A tyrosine sits on a helix between two closely spaced cysteines in the target, a thioredoxin domain-containing protein from Alphaproteobacteria. Facing it is a 123-residue nanobody with three binding loops, CDR1 to CDR3. All structures and binding changes here are computed, not measured.

The target sequence is: MYRLFAIVAASIALLGCQQPAASAQLNDTARDEVREIVRDYILENPEIIEEALIELQRRARAREMQAVYNAVAANSEAIFNDARDPRLGPDDAEVVIIEFMDYKCSYCRVAAAWVEDVREQYGDRVQIVFKEYPILGDDSIEAARAALAALRQGEEVYAAFHLAMVRSSGPLPSARIDQLATVSGVDVARMRTDMDDPAIMAHINQVHSLGRALNVTGTPFFIVDGTVIPGANEMALDEALAAALRG

The starting nanobody is: EVQLVESGGGLVQPGGSLRLSCAASGFTLDDHYPIGWVRRAPGKGEELVAYIDPKYDITWYADSVKGRFTISADISKNTAYLQMNSLRVEDTAVYYCARSLDGGSSIRGFDYWGQGTLVTVSS

The predicted pose of the binder on its target:
Amino acid sequence: MYRLFAIVAASIALLGCQQPAASAQLNDTARDEVREIVRDYILENPEIIEEALIELQRRARAREMQAVYNAVAANSEAIFNDARDPRLGPDDAEVVIIEFMDYKCSYCRVAAAWVEDVREQYGDRVQIVFKEYPILGDDSIEAARAALAALRQGEEVYAAFHLAMVRSSGPLPSARIDQLATVSGVDVARMRTDMDDPAIMAHINQVHSLGRALNVTGTPFFIVDGTVIPGANEMALDEALAAALRG
Amino acid sequence: EVQLVESGGGLVQPGGSLRLSCAASGFTLDDHYPIGWVRRAPGKGEELVAYIDPKYDITWYADSVKGRFTISADISKNTAYLQMNSLRVEDTAVYYCARSLDGGSSIRGFDYWGQGTLVTVSS
């Protein structure tokens, strides 16, 4: 890079020999030479354009993340204190983990394995709060309604059913949802009746509004004690959880 | 040093096939680093075409290529492949191999990119 400007620096030095360092402006000929040097450098090293585009994308993502943190602060009550949300673990846990999830999302299956390991390893030190965030079509919406209806039958029944659905490969038609509910201990007739309660879709719609406010464009999306982690980034999740548990 | 090197691009007639390769170094493909193929057509933005996560046996395809393209990986060669069949003129683009940061389908999750390989579909 510095050699790119060696000719320009020499030209400026020749023009500046009679003036103290106040006049390093390029004349038109030197400007044309600099333009050609820059053009040739870029044409000889076109990969620098890709590096610049990647850096611009990184900077844009950093600005988006800052906006998300600001939105988390502005929406803290809806994020952390919605009594309608499914919760696993005690309300006085040291760390609260929020997960926006969709039962048809392949990486939500990966996230579910991480959540189960965390619950097994840390027990009552953590609370998991699920945001039912169906974004992958009608099957997703029906699964979310079923899960929230099942929550009315108890948190442990919800946990078993949630896990069964998120681990299921392939489509989630109504019969499959009912089968998974049955093996999870859900009273299916009661679940199907409760699914028609408008309060359930009102809850899901509120979670969608919250997700738009937080720019949740995909699932899973985590908030670990105030740290935002998009995706099933297990290393970042482990680091955030460890930091939060230290206090 | 993480590096991704694409190869296999070229000129092909509509209906033809090409196989793109992405040779990875500095990490192993089965360490939960999804590998995506992203294309940039002239005058258009980036389009994520497909990705593969060999650790979790996850693949994904954009609707524009579903049924025509197949992504795969050979762990022993640390190489991902994009088999492109039934190619169309609109598939003309520079194809980049990219590594994901977070196991998502978002382009914003890619931290390392190859230099790209040109695919031209022309009669």

Numbering runs sequentially along each chain, not by an antibody scheme. At the start, CDR2 surrounds that tyrosine, target Tyr107, while CDR1 and CDR3 hydrogen-bond to the backbone of target Ala232. Each variant is made from, and compared with, the working design, meaning the best nanobody so far.

## Positions 51 and 108

How do Tyr51Phe and Arg108Asp affect the predicted favourability of binding? It drops sharply, and the nanobody cannot be placed reliably. In CDR2, Tyr51 rests against target Tyr107. In CDR3, Arg108 forms a salt bridge with target Glu64 and a hydrogen bond with target Thr217. An aspartate could repel that glutamate, though the lost tyrosine hydroxyl may also matter.

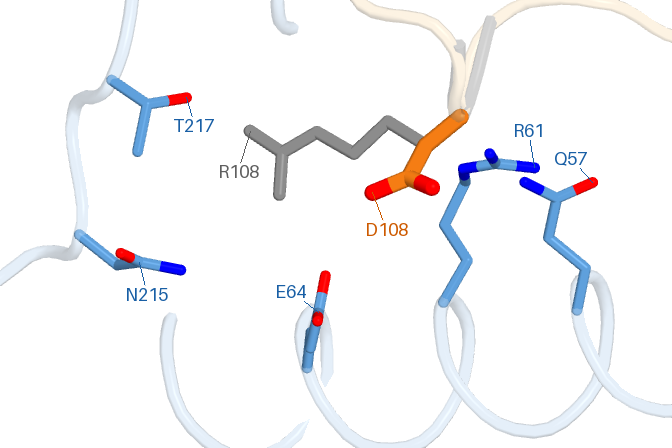
Arg108Asp is laid onto the earlier pose, with the old side chain gray, the new one orange, and target Gln57, Arg61, Glu64, Asn215 and Thr217 blue. In every panel, a dashed line is a polar contact in that particular model; the discussion ignores those that don't recur across predictions.

## Positions 32, 101 and 102

Do His32Ser, Leu101Gln and Asp102Glu undermine the working design's predicted binding? No, they build on it, and all three are carried forward. In CDR3, Glu102 forms a salt bridge with target Arg61, perhaps through its longer reach, and Ser105 gains contact with target Cys105. Positions 32 (CDR1) and 102 give up hydrogen bonds to target Ala232, and position 101 now only grazes target Asn233. No single replacement can take the credit.

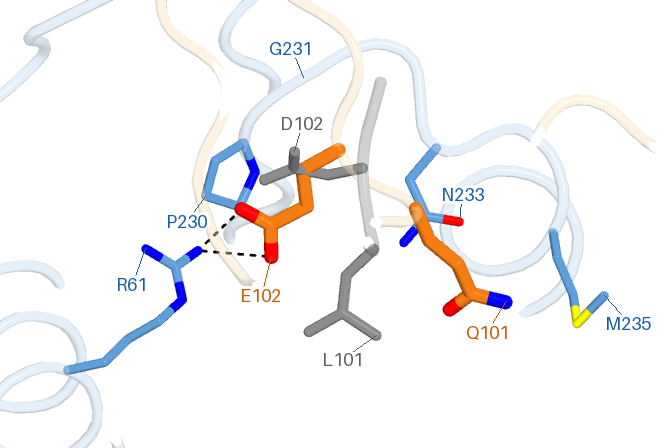
Asp102Glu and Leu101Gln appear with target Arg61, Pro230, Gly231, Asn233 and Met235.

## Position 110

Does the Phe110Tyr variant lose predicted affinity? Yes, it does. Neither ring makes a lasting target contact from this CDR3 position, so the added hydroxyl probably acts indirectly. Other loop residues gain contacts, but binder Ser105 loses its hold on target Cys105 and the Thr219 backbone.

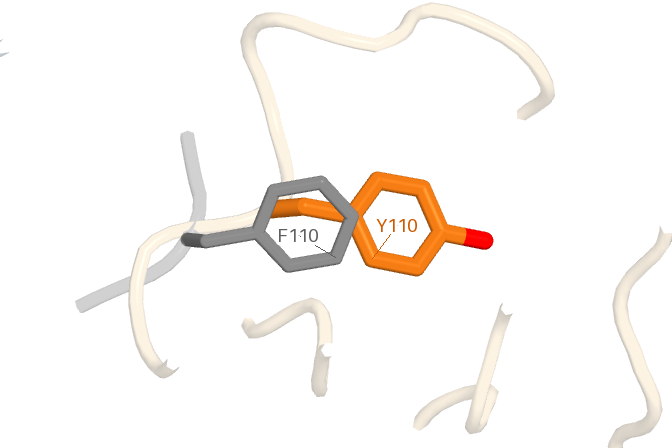
Phe110Tyr is shown with no target residue close enough to draw.

## Positions 101 and 106

Is the variant with Gln101Leu and Ser106Ile worth synthesizing for tighter binding? No, it is predicted to bind worse. Both CDR3 positions trade slight contacts for packing, Leu101 against target Arg61 and Ile106 against target Tyr107. However, the nanobody shifts and loses backbone hydrogen bonds to target Ala232 and Thr219, which may outweigh the hydrophobic gains.

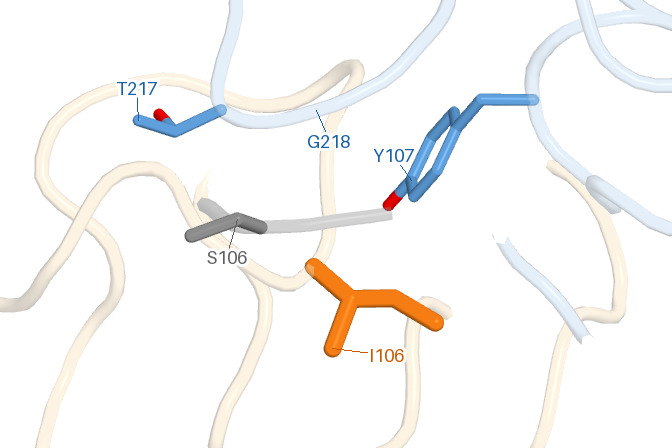
Ser106Ile appears with target Tyr107, Thr217 and Gly218.

## Positions 51 and 101

Is the variant with Tyr51Val and Gln101His predicted to bind more strongly? No, it appears far weaker, with no dependable bound arrangement. Valine may be too short to reach target Tyr107 as binder Tyr51 does. Binder Gln101 only brushes target Asn233, but its replacement could still contribute.

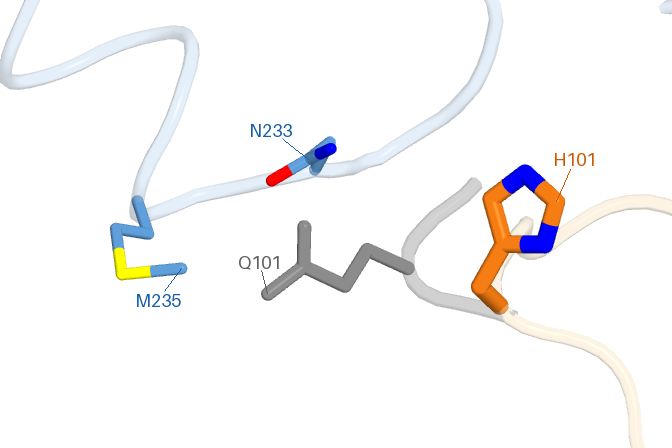
Gln101His appears with target Asn233 and Met235.

## Positions 100, 105 and 109

With Ser100Asn, Ser105Asn and Gly109Ala in CDR3, is modelled binding tighter than in the working design? No, it is less tight. Asn105 keeps one kind of hydrogen bond to target Thr219 but lacks serine's backbone pairing there and its packing against target Cys105 and Leu136. Neither Asn100 nor Ala109 holds the target steadily. Despite gains elsewhere, the salt bridge to target Glu64 also goes, and the blame cannot be apportioned.

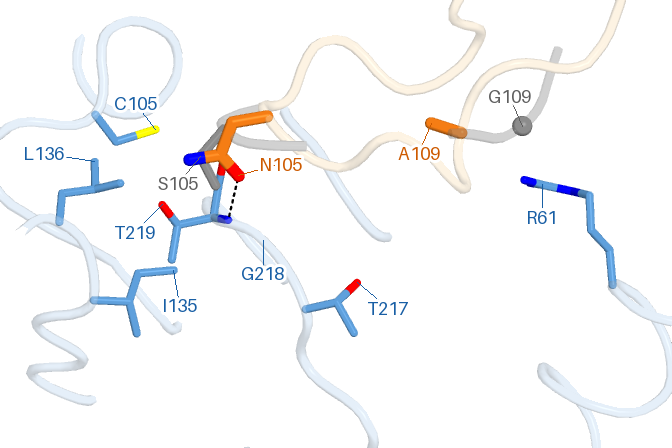
Ser105Asn and Gly109Ala appear with target Arg61, Cys105, Leu136, Thr219 and their neighbours.

## Positions 34, 58 and 106

What do Pro34Ile, Ile58Glu and Ser106Asn do to the computed favourability of binding? It falls steeply, and no credible complex emerges. Ile58 in CDR2 lies against target Ser106 and Tyr107, where burying a charge could be costly. Binder Pro34 (CDR1) and Ser106 make only glancing contacts, although larger residues there might crowd the interface.

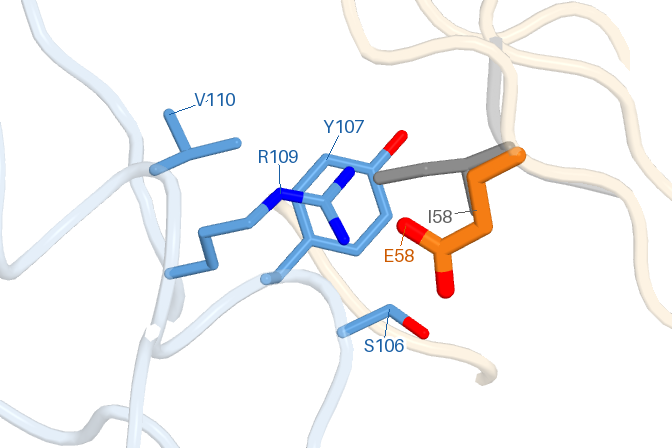
Ile58Glu is laid onto the earlier pose beside target Ser106, Tyr107, Arg109 and Val110.

## Position 34

Does Pro34Ala undermine what the working design does well? No, its predicted binding keeps pace, though the variant is not adopted. Alanine skims target Tyr107 just as proline does. Binder Ser106 gains a hydrogen bond to target Thr217 while binder Ser105 leaves target Cys105, possibly an even trade.

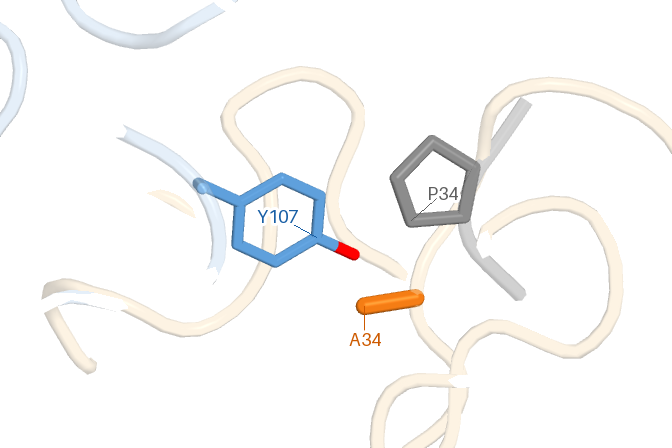
Pro34Ala appears with target Tyr107.

## Positions 34 and 105

Does the variant with Pro34Ala and Ser105Asn lose affinity? No, it makes a large predicted gain and becomes the working design. Asn105 keeps serine's bonds to the backbone of target Thr219 and adds a bond to that residue's side chain, fitting an amide's ability to both donate and accept. In CDR1, Ala34 now packs against target Tyr107 and bonds to it through its own backbone, while Tyr33 engages target Ala232 and Glu234.

Since Pro34Ala alone changes little, Ser105Asn makes the difference here. It may need the alanine, however, as the earlier variant with Asn105 and Pro34 fares worse.

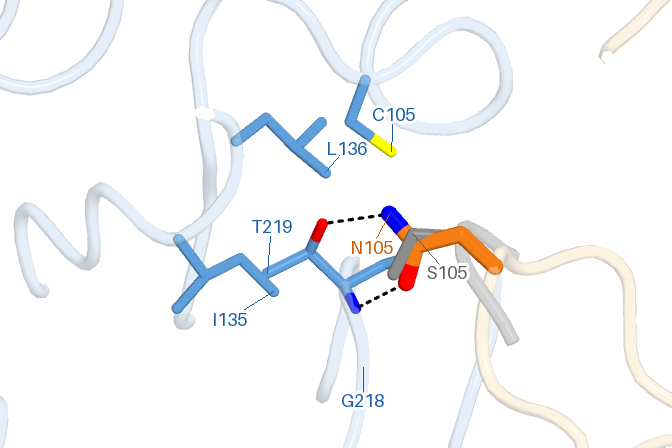
Ser105Asn appears with target Cys105, Ile135, Leu136, Gly218 and Thr219.

## Positions 51 and 103

Is the variant with Tyr51Leu and Gly103His worth making for tighter binding? No, it is expected to bind far worse. Leu51 still meets target Tyr107, and His103 in CDR3 keeps its backbone bond while adding contact with target Tyr107 and Ala232. Yet binder Tyr33 loses target Ala232 and Glu234, perhaps crowded out by the histidine.

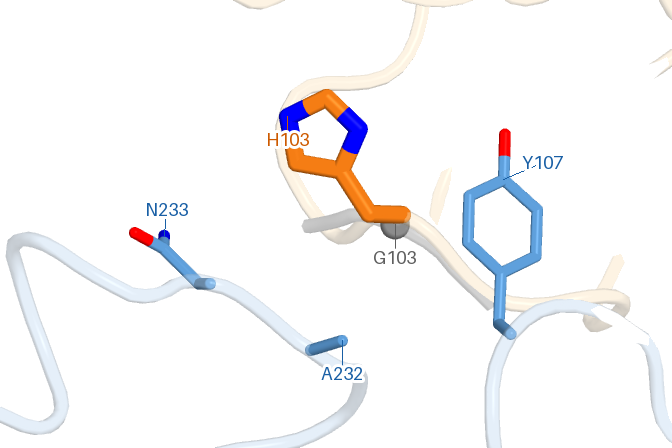
Gly103His appears with target Tyr107, Ala232 and Asn233.

## Position 105

Is the Asn105Thr variant predicted to bind more strongly? No, it appears much weaker. Threonine touches target Thr219 but makes none of asparagine's hydrogen bonds, and binder Tyr33 again loses target Ala232 and Glu234. A short, branched side chain seems to fit poorly here despite being polar.

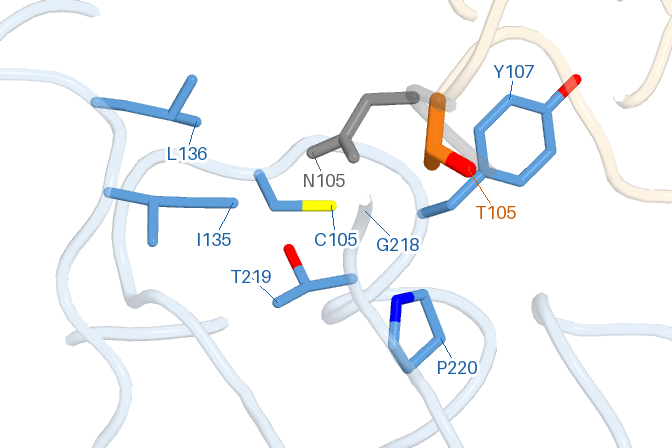
Asn105Thr appears with target Cys105, Tyr107, Gly218, Thr219 and their neighbours.

## Position 100

Does the Ser100Asn variant bind more tightly than the working design in the model? Yes, more tightly, and the replacement is kept. The contacts do not explain why: neither residue holds the target steadily, binder Tyr51 leaves target Tyr107, and binder Tyr56 loses its hydrogen bond to target Glu234.

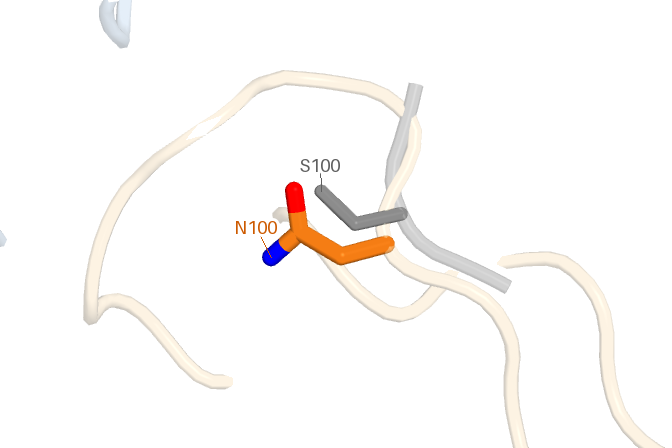
Ser100Asn is shown with no target residue near enough to draw.

## Positions 33, 53 and 56

How does the predicted favourability of binding respond to Tyr33Ile, Asp53Val and Tyr56Gln? It goes far down, leaving no trustworthy placement. Binder Tyr33 spans target Tyr107, Ala232 and Glu234. In CDR2, Asp53 hydrogen-bonds to target Tyr107 and Tyr56 leans on target Val110. Removing both rings and the carboxylate probably costs packing and hydrogen bonds together.

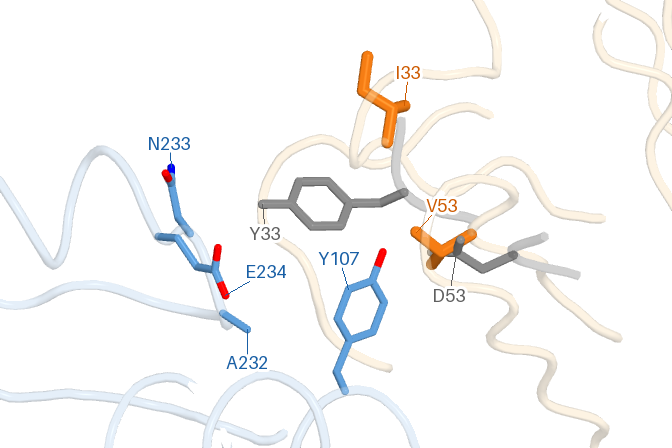
Tyr33Ile and Asp53Val appear with target Tyr107, Ala232, Asn233 and Glu234.

## Position 53

Does Asp53Trp undermine the working design's predicted binding? Yes, severely, and the model finds no convincing complex. Aspartate sits against target Tyr107 and hydrogen-bonds to it. Tryptophan lacks those acceptor oxygens and is probably too bulky for the space.

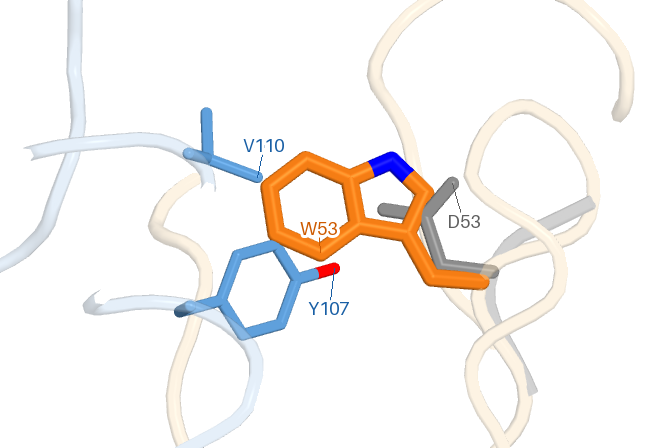
Asp53Trp is laid onto the earlier pose beside target Tyr107 and Val110.

## Positions 33, 103 and 105

Does the variant with Tyr33Phe, Gly103Val and Asn105Tyr lose affinity? Yes, the predicted loss is large, and its position on the target is uncertain. Phenylalanine lacks the hydroxyl that bonds to the backbone of target Ala232 and Glu234. Valine may strain the loop where glycine pairs with target Ala232, and tyrosine may not fit asparagine's place at target Thr219. Any of these could be responsible.

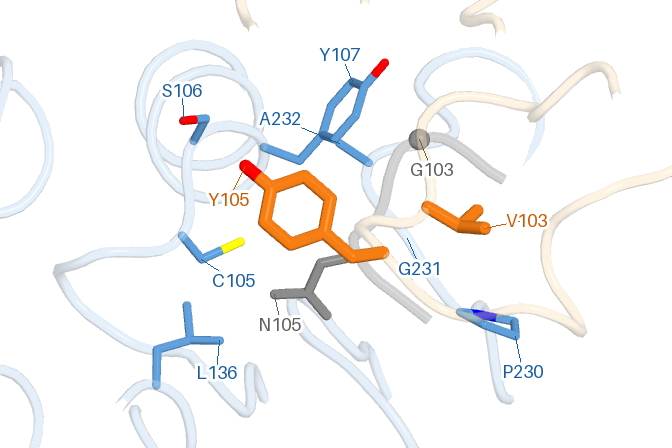
Gly103Val and Asn105Tyr are laid onto the earlier pose near target Cys105, Tyr107, Leu136, Pro230 and Ala232.

## Position 104

Is the Gly104Asn variant worth synthesizing for tighter binding? Probably not, as predicted binding looks unchanged, and glycine stays. This CDR3 glycine lightly touches target Tyr107, Thr219, Pro220 and Gly231. Asparagine adds a hydrogen bond to the backbone of target Pro230, perhaps offset by lost packing between binder Asn105 and target Thr219.

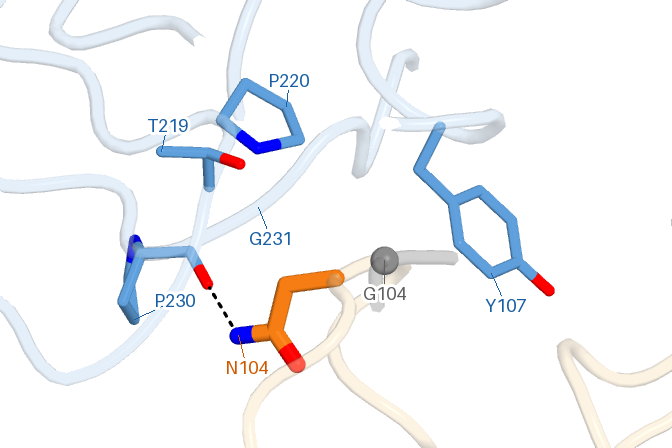
Gly104Asn appears with target Tyr107, Thr219, Pro220, Pro230 and Gly231.

## Position 106

Is the Ser106Val variant predicted to bind more strongly? No, it appears far weaker. The binder's serine touches and hydrogen-bonds to target Thr217, whereas valine, with no hydroxyl, keeps no stable contact. Binder Tyr33 also loses target Tyr107 and Ala232, suggesting that the disturbance spreads beyond CDR3.

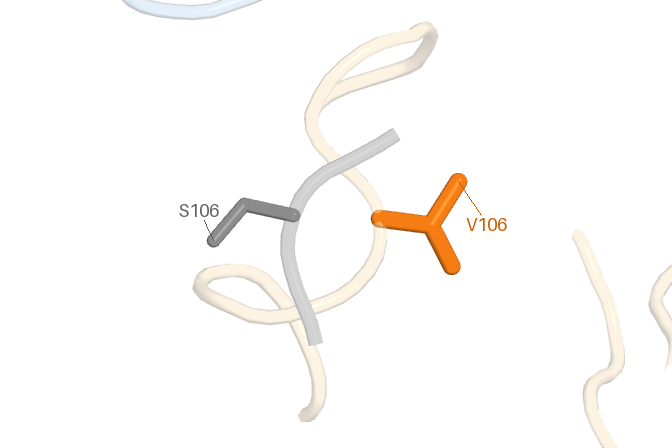
Ser106Val is shown with the old binder laid onto the new pose and no target residue close enough to draw.

## What the target wants

The best design carries His32Ser, Pro34Ala, Ser100Asn, Leu101Gln, Asp102Glu and Ser105Asn. It has a confidently modelled interface and is predicted to bind far better than the start.

Its sequence is: EVQLVESGGGLVQPGGSLRLSCAASGFTLDDSYAIGWVRRAPGKGEELVAYIDPKYDITWYADSVKGRFTISADISKNTAYLQMNSLRVEDTAVYYCARNQEGGNSIRGFDYWGQGTLVTVSS

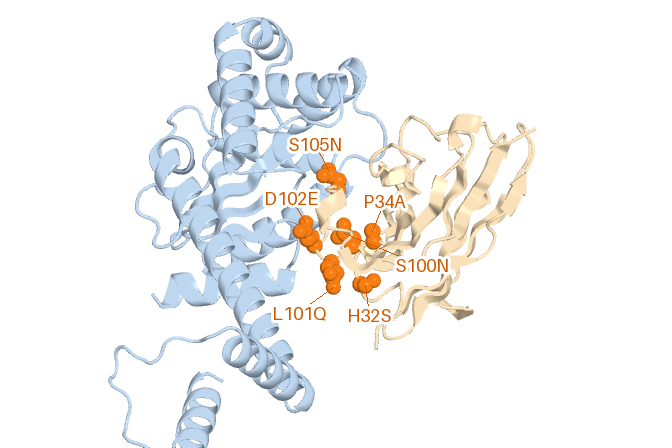
The whole complex shows the target in pale blue and the binder in pale orange, with side chains that differ from the start as orange spheres.

The predictions favour surrounding target Tyr107 with a tyrosine at binder position 33, a small alanine at 34, a hydrogen-bonding aspartate at 53 and a hydrophobic isoleucine at 58, with binder Tyr56 against target Val110. The case for positions 33, 56 and 58 rests on contacts and combined replacements.

In CDR3, they favour small or polar residues that hydrogen-bond to the target's loops. Binder Glu102 and Gly103 pair with the backbone around target Ala232, binder Asn105 holds target Thr219, and binder Ser106 holds target Thr217. Asparagine at binder position 100 helps without a steady contact.

They disfavour tryptophan at 53, threonine at 105, valine at 106 and tyrosine at 110. Every variant replacing binder Tyr51, Gly103 or Arg108 also fares far worse, though always alongside other replacements. Extra packing appears a poor trade when it costs hydrogen bonds to the target's backbone.